# Replacements in a minibinder against a DUF5004 domain-containing protein

Our target is a DUF5004 domain-containing protein.

Target sequence: MKNTFRLLTVACVFLFAACDDEDEEANLNRTQLLTSGAWQISSSTVNPARDFNGDGTPETDLTQFIKPCNLDDITIYKTDKTYSEEEGATKCNPASPQVYGTGTWSLGNNDTELTTTATGASSSITYKIEEISANSLRLSQEVTDSSGATYTFTSTWKH

Starting binder sequence: MEREYELRFNDEVFRFKAKLGQTAFFLAKDDGYPVLVKIEKDGKATVSYLRPLSEKDKYEVKRLN

Folding the sequences together gives this model.
């Protein structure tokens, strides 16, 4: 964006110096943003498109395959470096516990990557953080299938 | 060398071929998330999900040949 507001932003930060002695608020600290609330999935996509349901038509929009009772599930990243996965208001399986997953998380590669390790797992998952803001989180992961084709899966989370 | 495998993931079964070091992925029909199976160089299979697997998830990978 061709924008000349850079100096004004710095000046506004100075005016808030007496508000709090915490210096973590400036420039949207990624730990603070990640732990700021419950994340609910908003979209899931794959690029390039792949035929997942076998009908001969490749799909890019994977959100359409998520059952409505799973769309209200949430993920909470906590400041103690743990996370939880919880059912929302609806459950696809009524016998499922409200908290159905737990584990640990960390940020790496200059806070551009989120790594999660589920409780009891022998391995971890690392996502690239494509975007994080006060109400939006976009994560991606590249997968190369057995034919050698590489796909990028991207999820967007909101709160 | 390409081997044949079966992934049982919760109530779903997927069959695939992979070489050592390759990853296969499948879309879980109930959740709409990809399930990934990496066949490590030593032949061990590592199963992951594009979100962390929970303690309630059940999976097994076996070689068919």

Every structure and binding effect we look at is predicted by computation, and none is measured in a laboratory.

## Design 1: Phe25Trp+Lys56Tyr

With Phe25Trp+Lys56Tyr, predicted affinity is essentially unaltered. The starting binder has no reliably modelled position on the target, so we have only the new contacts to examine. Trp25, in the binder's third strand, rests against the target's Val46, Arg50, Phe52, Tyr151 and Phe153, and its backbone hydrogen-bonds to Arg50. Tyr56, in a binder loop, meets target Pro97 and Tyr100. These plausible contacts bring no clear gain, so the starting binder remains the template, the best design so far, on which the next is built.

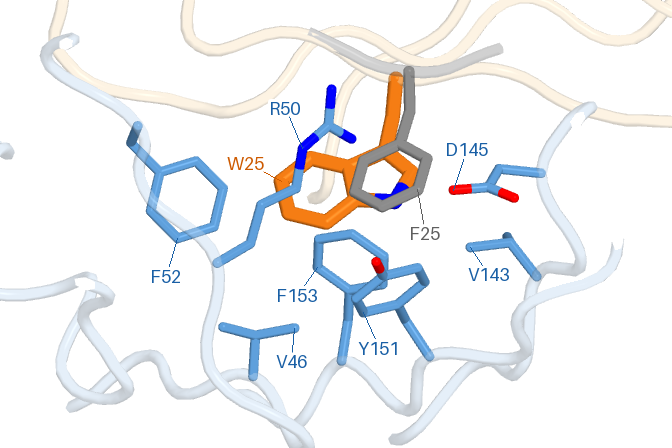
Phe25Trp, with the old side chain in gray, the new one in orange, and target residues including Arg50, Phe52, Tyr151 and Phe153 in blue. Throughout, dashed lines are the polar contacts of just the one model drawn; the text goes by what most predictions agree on, which may be fewer bonds.

## Design 2: Asp31Thr+Arg51Lys

In this binder, Asp31Thr+Arg51Lys boosts predicted binding. Both replacements sit in loops. Thr31 uses its backbone to hydrogen-bond with target Asn70 and the backbone of target Lys67. Lys51 forms a salt bridge with the target's Asp73, hydrogen-bonds to Tyr100 and lies against Trp157. Lysine suits such a site, with a charged tip for the acid and a hydrocarbon stem for the ring, although we cannot divide the credit between the replacements. Both enter the template.

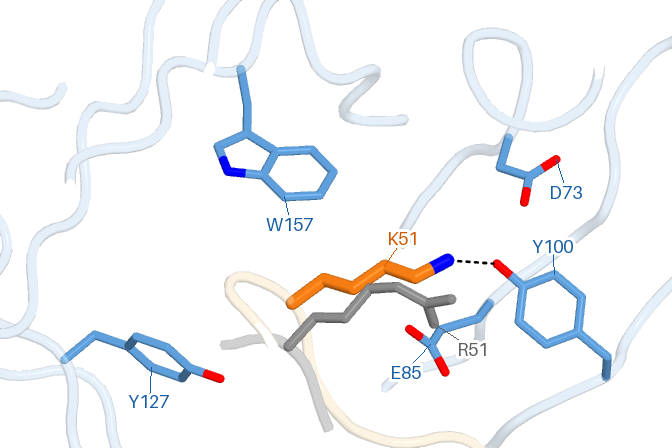
Arg51Lys among target residues Asp73, Glu85, Tyr100, Tyr127 and Trp157.

## Design 3: Glu55Thr

Carrying Glu55Thr, the binder forms a predicted interaction that roughly matches the template's. In its loop, Glu55 hydrogen-bonds to target Thr102 and touches Thr119. Threonine keeps Thr119, meets target Gly101 and makes a backbone hydrogen bond with the main chain of target Tyr100. Elsewhere, binder Thr31 and Tyr33 lose contacts with target Asn70. It looks like an even trade, and we keep Glu55.

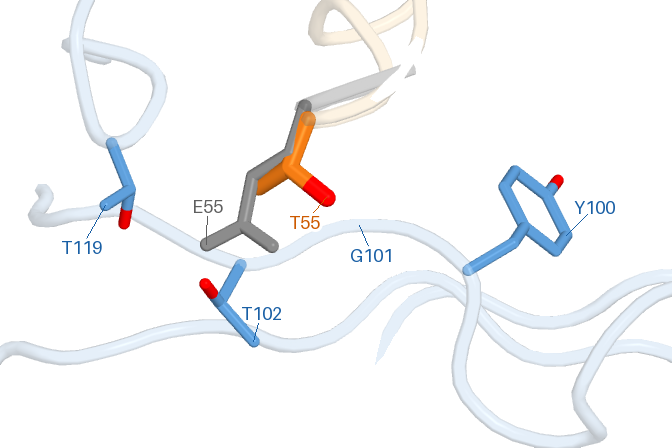
Glu55Thr beside target Tyr100, Gly101, Thr102 and Thr119.

## Design 4: Thr31Pro+Asp57Glu

The Thr31Pro+Asp57Glu variant's modelled binding parallels that of the template. Pro31 retains the backbone hydrogen bond to target Asn70 but loses the one to Lys67, while loop position 57 stays uninvolved with either acid. Other contacts come and go. Notice that binder Lys51 gives up its salt bridge to target Asp73 without a net penalty, which suggests that this pairing is dispensable. The template stands.

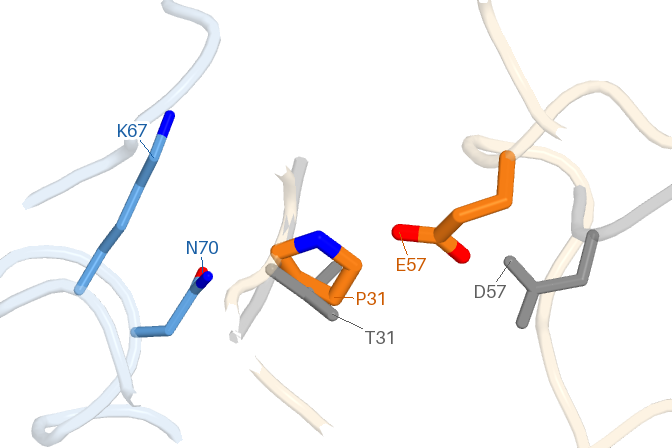
Thr31Pro+Asp57Glu, shown with target Lys67 and Asn70.

## Design 5: Leu27Ile+Glu55Pro

Leu27Ile+Glu55Pro is expected to weaken binding. In the template, Leu27 extends from the third strand to the target's Phe52 and Phe65, and Glu55 hydrogen-bonds to target Thr102. The variant cannot be placed on the target with confidence. Isoleucine may fit the rings less well because it branches nearer the backbone, or proline may restrict the loop. We keep neither.

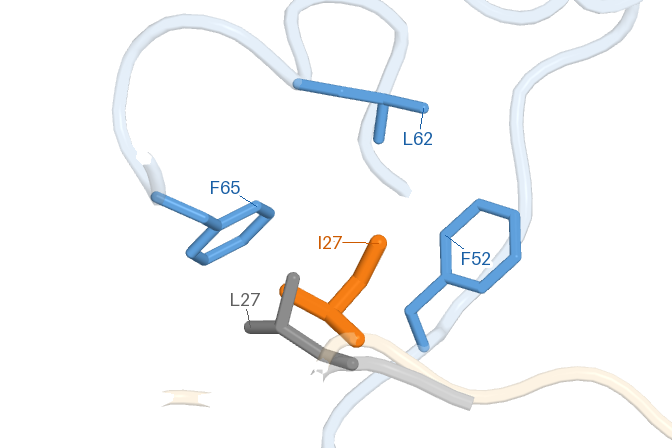
Leu27Ile near target Phe52, Leu62 and Phe65.

## Design 6: Leu27Phe+Leu36Tyr

What Leu27Phe+Leu36Tyr does to predicted binding is weaken it. Both binder leucines face aromatic target residues: Leu27 meets Phe52 and Phe65, and Leu36, in the fourth strand, meets Phe153. With rings in their place, no dependable arrangement of the complex emerges. Crowding is a reasonable guess, though we cannot say at which position. The leucines stay.

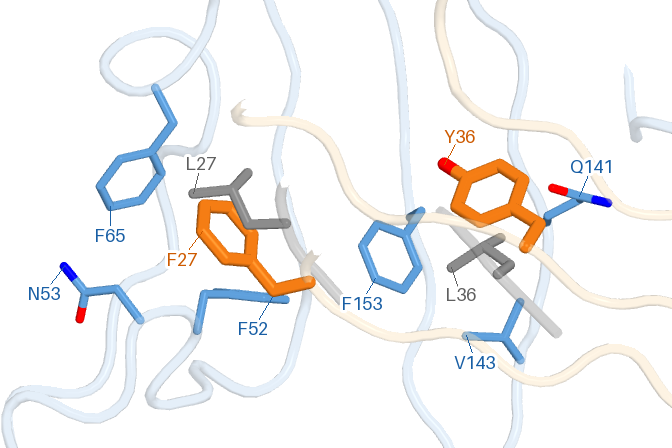
Leu27Phe+Leu36Tyr with target residues including Phe52, Phe65, Val143 and Phe153.

## Design 7: Glu2His+Tyr49Ser

For Glu2His+Tyr49Ser, predicted affinity is improved. Near the binder's amino terminus, Glu2 only grazes target Ser146, whereas His2 hydrogen-bonds to its backbone. Loop position 49 bonds to target Tyr127 through the main chain, so serine can do that job without a ring. Binder Glu55 also gains a hydrogen bond to the backbone of target Thr102, while binder Tyr33 leaves target Asn70. Either replacement could be responsible for the gain, and both join the template.

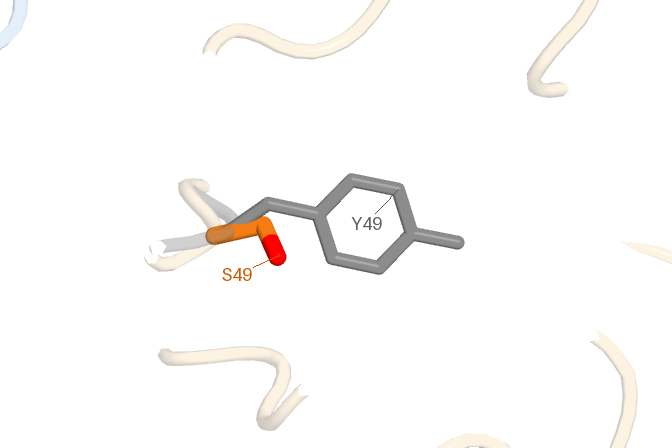
Tyr49Ser, with no target residue near enough to be drawn.

## Design 8: Phe25Met+Phe26Leu

Here Phe25Met+Phe26Leu reduces computed binding. Binder Phe25 nestles among the target's Arg50, Phe52, Val143, Asp145, Tyr151 and Phe153. Methionine keeps these except Phe52, which the neighboring binder position 26 merely brushes before and after. Contacts also disappear farther away, including that of binder Leu50 with target Ser155. This patch may prefer a flat ring to a flexible chain, but Phe26Leu could equally disturb the binder's fold. We leave both behind.

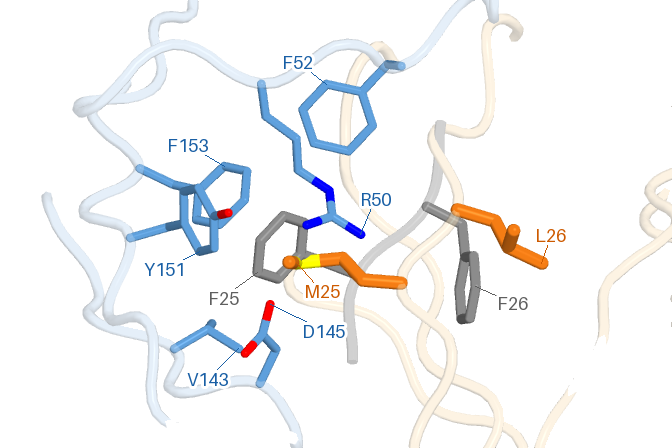
Phe25Met+Phe26Leu with target Arg50, Phe52, Val143, Asp145, Tyr151 and Phe153.

## Design 9: Lys17Arg+Pro52Val

With Lys17Arg+Pro52Val, the modelled interaction is weaker than the template's. Position 17, in the binder's second strand, hardly reaches target Ser146 either way. Val52 preserves the proline's contact with target Tyr83 and adds Glu85. Earlier in the same binder loop, however, Ser49 loses its hydrogen bond to target Tyr127, and Leu50 leaves target Ser155. Perhaps the rigid proline holds this loop in a useful shape. The template is unchanged.

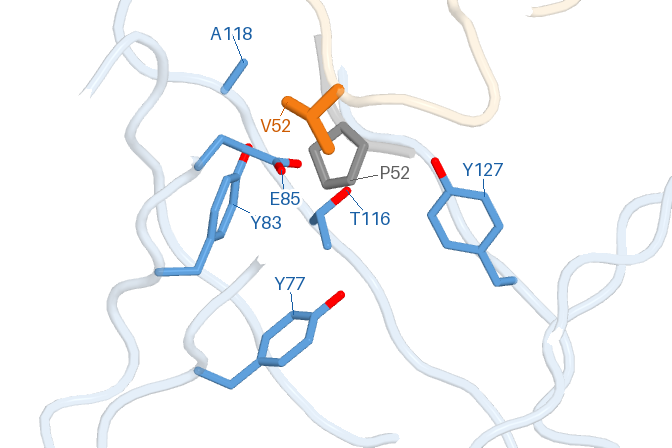
Pro52Val with target residues including Tyr83, Glu85, Thr116 and Tyr127.

## Design 10: Thr23Asn+Tyr33Asn

In predicted binding, the Thr23Asn+Tyr33Asn variant falls far short of the template. Thr23, in the third strand, touches target Val143 and pairs backbone to backbone with Thr144. Asn23 pairs with target Ser146 instead, and binder His2 and Gln22 lose their hydrogen bonds to that stretch. In the fourth strand, Tyr33 covers target Ile41 and Ile66, whereas the small, polar Asn33 finds no lasting partner. Both shifted pairing and lost hydrophobic contact may contribute, and we adopt neither replacement.

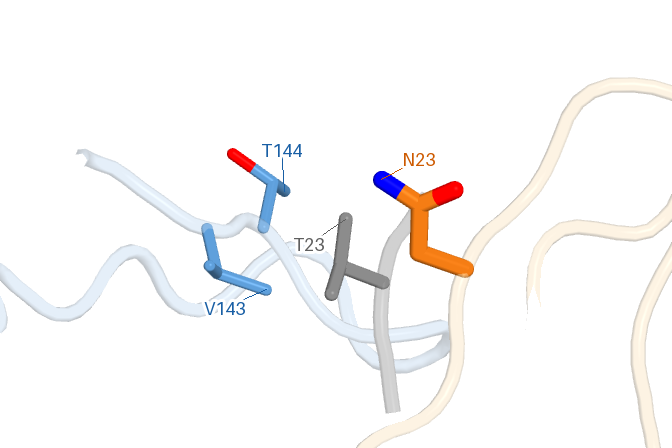
Thr23Asn beside target Val143 and Thr144.

## Design 11: Ala18Asp+Glu55Val

Ala18Asp+Glu55Val is predicted to lower affinity. Ala18, in the second strand, skims target Ser146; aspartate makes no persistent contact, and binder His2 loses its bond to that serine. Val55 exchanges the glutamate's hydrogen bonds with target Thr102 for packing and a backbone bond with Tyr100. Threonine makes a similar exchange harmlessly in design 3, which casts some suspicion on Asp18 without isolating it. We retain the template.

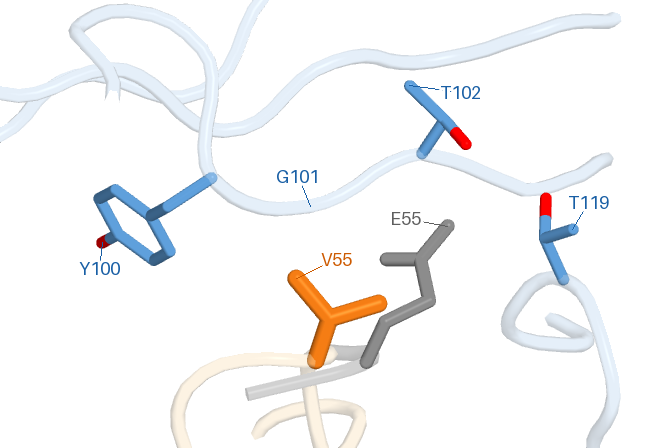
Glu55Val beside target Tyr100, Gly101, Thr102 and Thr119.

## Design 12: Lys17Trp+Leu50Met

The computed effect of Lys17Trp+Leu50Met is to weaken binding. Even as tryptophan, binder position 17 remains at the fringe of target Ser146. In the binder loop, Leu50 lies against target Phe153 and Ser155, while Met50 contacts Phe153 and Thr154. The longer chain may sit less comfortably on this target strand, although tryptophan could carry a cost of its own. Neither goes forward.

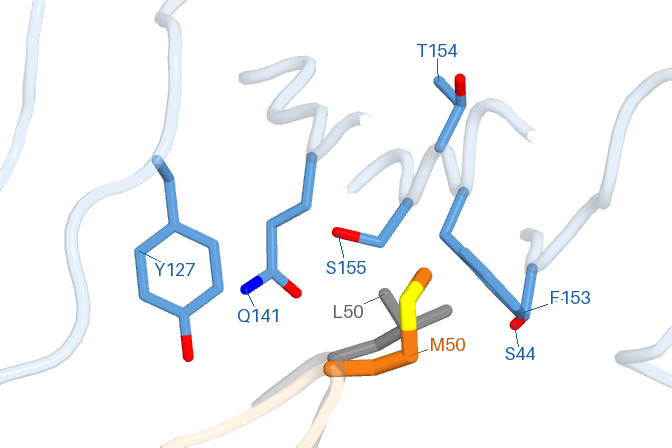
Leu50Met with target residues including Phe153, Thr154 and Ser155.

## Design 13: Pro34Val

With Pro34Val, predicted affinity is compromised. Pro34, in the fourth strand, touches target Phe153, and valine reaches both that ring and target Phe52. But look elsewhere: binder Gln22 and Ser49 lose their hydrogen bonds to target Asp145 and Tyr127, respectively, and binder Tyr33 leaves target Ile41. The local gain seems to unsettle the wider interface, so proline stays.

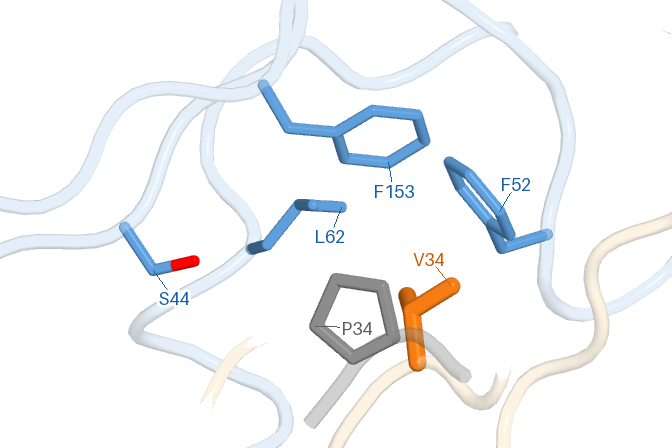
Pro34Val among target Ser44, Phe52, Leu62 and Phe153.

## Design 14: Tyr33Arg+Ser54Thr

In this binder, Tyr33Arg+Ser54Thr sharply reduces predicted binding. The template sets Tyr33 against target Ile41 and Ile66, and its loop residue Ser54 against target Tyr100. The variant has no trustworthy bound position. A charge would be poorly matched to those isoleucines, and design 10 also suffers badly when this tyrosine becomes a more polar residue. Each time, though, a second replacement clouds the inference. We keep the template.

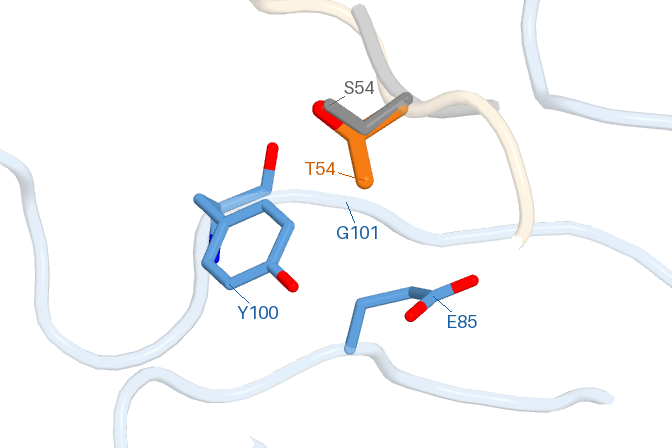
Ser54Thr near target Glu85, Tyr100 and Gly101, with the variant laid onto the template's pose.

## Design 15: Phe25Lys+Ser48Ala

Carrying Phe25Lys+Ser48Ala, the binder is predicted to interact far more weakly than the template. Again its placement is too uncertain for us to read new contacts. Lysine would bring a positive charge into a largely hydrophobic patch beside target Arg50, while alanine removes the hydroxyl from a fifth-strand residue touching target Ile125. Losing the ring seems the harsher change, but both may matter, and both are dropped.

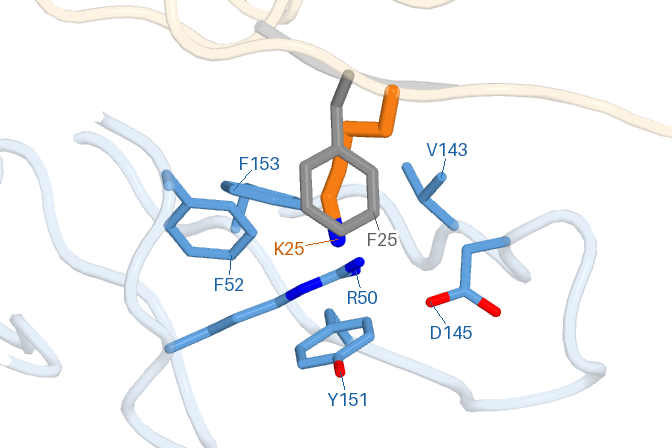
Phe25Lys with target residues including Arg50, Phe52, Tyr151 and Phe153.

## Design 16: Leu50Val

The Leu50Val variant's predicted binding outperforms the template's by a wide margin. Leucine touches target Phe153 and Ser155, and valine keeps only Ser155. Binder Phe25 and Tyr33 also lose contact with target Asp145 and Ile41, respectively, and binder Lys51 loses its salt bridge to target Asp73. These losses do not explain the gain. Possibly the shorter side chain lets the loop settle with less strain. As the only replacement, Val50 earns the credit, and it enters the template.

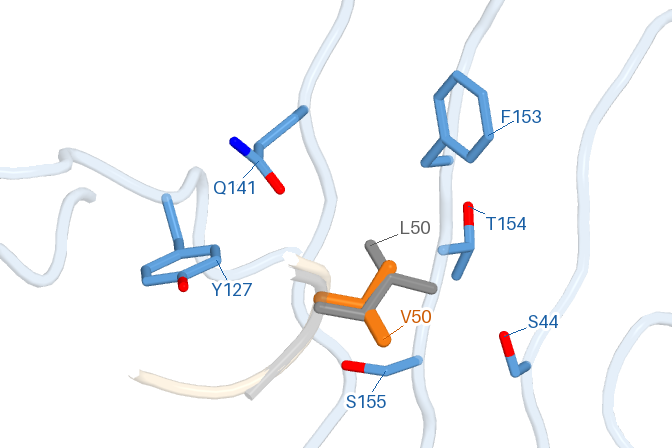
Leu50Val with target residues including Tyr127, Gln141, Phe153 and Ser155.

## Design 17: Ser48Arg

Ser48Arg is expected to weaken binding greatly. Binder Ser48 touches target Ile125 and, in the current template, hydrogen-bonds to Gln141. Arginine keeps the packing but loses that bond. Next door, the backbone bond to target Tyr127 passes from binder Ser49 to Val50, which comes away from target Ser155. The long, charged side chain appears to displace the loop, and we keep serine.

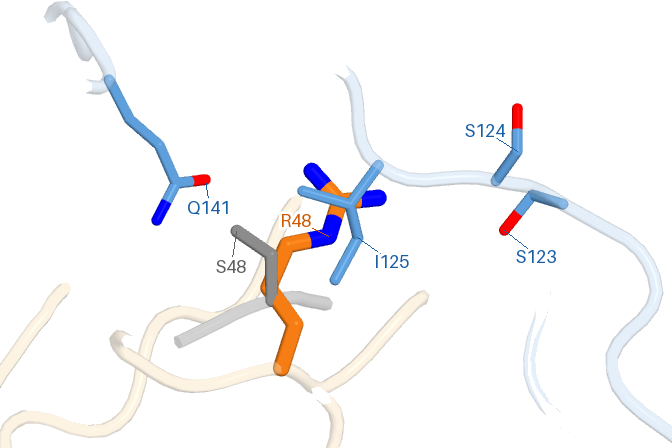
Ser48Arg near target Ser123, Ser124, Ile125 and Gln141.

## Design 18: Gly32Trp

What Gly32Trp does to modelled binding is weaken it severely. Gly32, in the fourth strand, lies just within reach of target Leu62, Phe65 and Ile66. Tryptophan contacts the target's Ile41, Ile66, Asn70 and Trp157, but the whole binder now sits differently. The original arrangement probably has no room for so large a ring. Glycine stays.

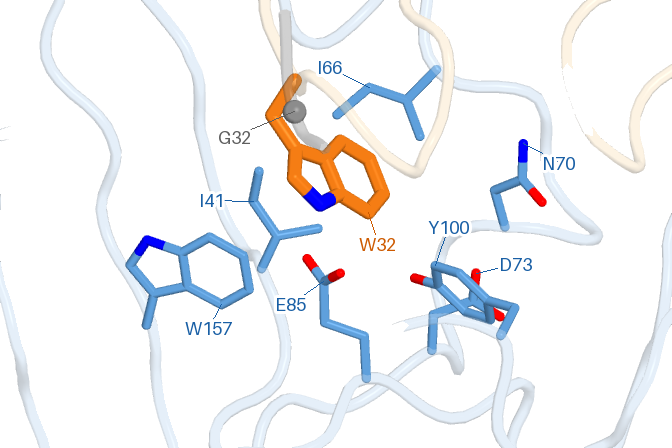
Gly32Trp with target residues including Ile41, Ile66, Asn70 and Trp157, with the old binder laid onto the new pose.

## Design 19: Asp30Glu

For Asp30Glu, predicted affinity is about the same. Either residue in this binder loop hydrogen-bonds to target Lys67 through its backbone. Lengthening the side chain preserves that bond and the negative charge, which plausibly explains the indifference. The template keeps Asp30.

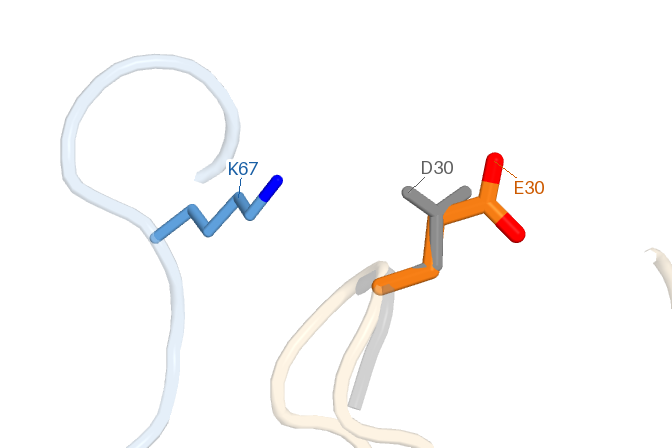
Asp30Glu beside target Lys67.

## Glu2His+Asp31Thr+Tyr49Ser+Leu50Val+Arg51Lys together

Our best binder is design 16, which also carries the replacements from designs 2 and 7. Its predicted binding is far better than the starting binder's, and its interface is modelled with confidence.

Final binder sequence: MHREYELRFNDEVFRFKAKLGQTAFFLAKDTGYPVLVKIEKDGKATVSSVKPLSEKDKYEVKRLN

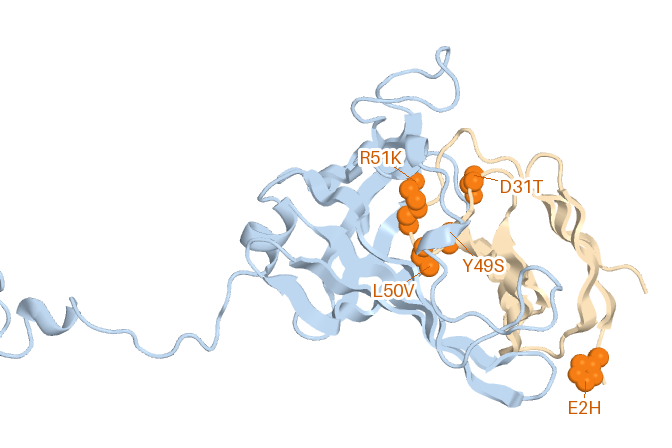
The whole final complex, with the target in pale blue, the binder in pale orange and the side chains that differ from the start as orange spheres.

So what does this target want? The predictions favor a hydrophobic face on the binder's third and fourth strands. That means an aromatic ring at position 25 against target Phe52, Tyr151 and Phe153, leucine at 27 against target Phe52 and Phe65, and tyrosine at 33 against target Ile66. Binder Pro34 and Leu36 add further cover for target Phe153. Apart from Pro34, these preferences rest on paired replacements and remain tentative.

They also favor compact side chains at binder positions 48 to 50: serine bonding to target Gln141, a backbone bond from Ser49 to target Tyr127 and, most clearly, valine against target Ser155. Binder Lys51 then supplies a positive charge for target Glu85, beside Tyr100 and Trp157. Further along that loop, binder Pro52 rests on target Tyr83, and binder Lys56 pairs with target Glu87. Elsewhere, binder His2, Gln22 and Thr23 hydrogen-bond to the target backbone from Thr144 to Ser146.

The predictions argue against bulk at binder positions 32 and 48, against valine at 34 and, less certainly, against charged or small polar residues in place of the rings at 25 and 33. They favor side chains that preserve the fit of the whole binder, even where another would touch more of the target.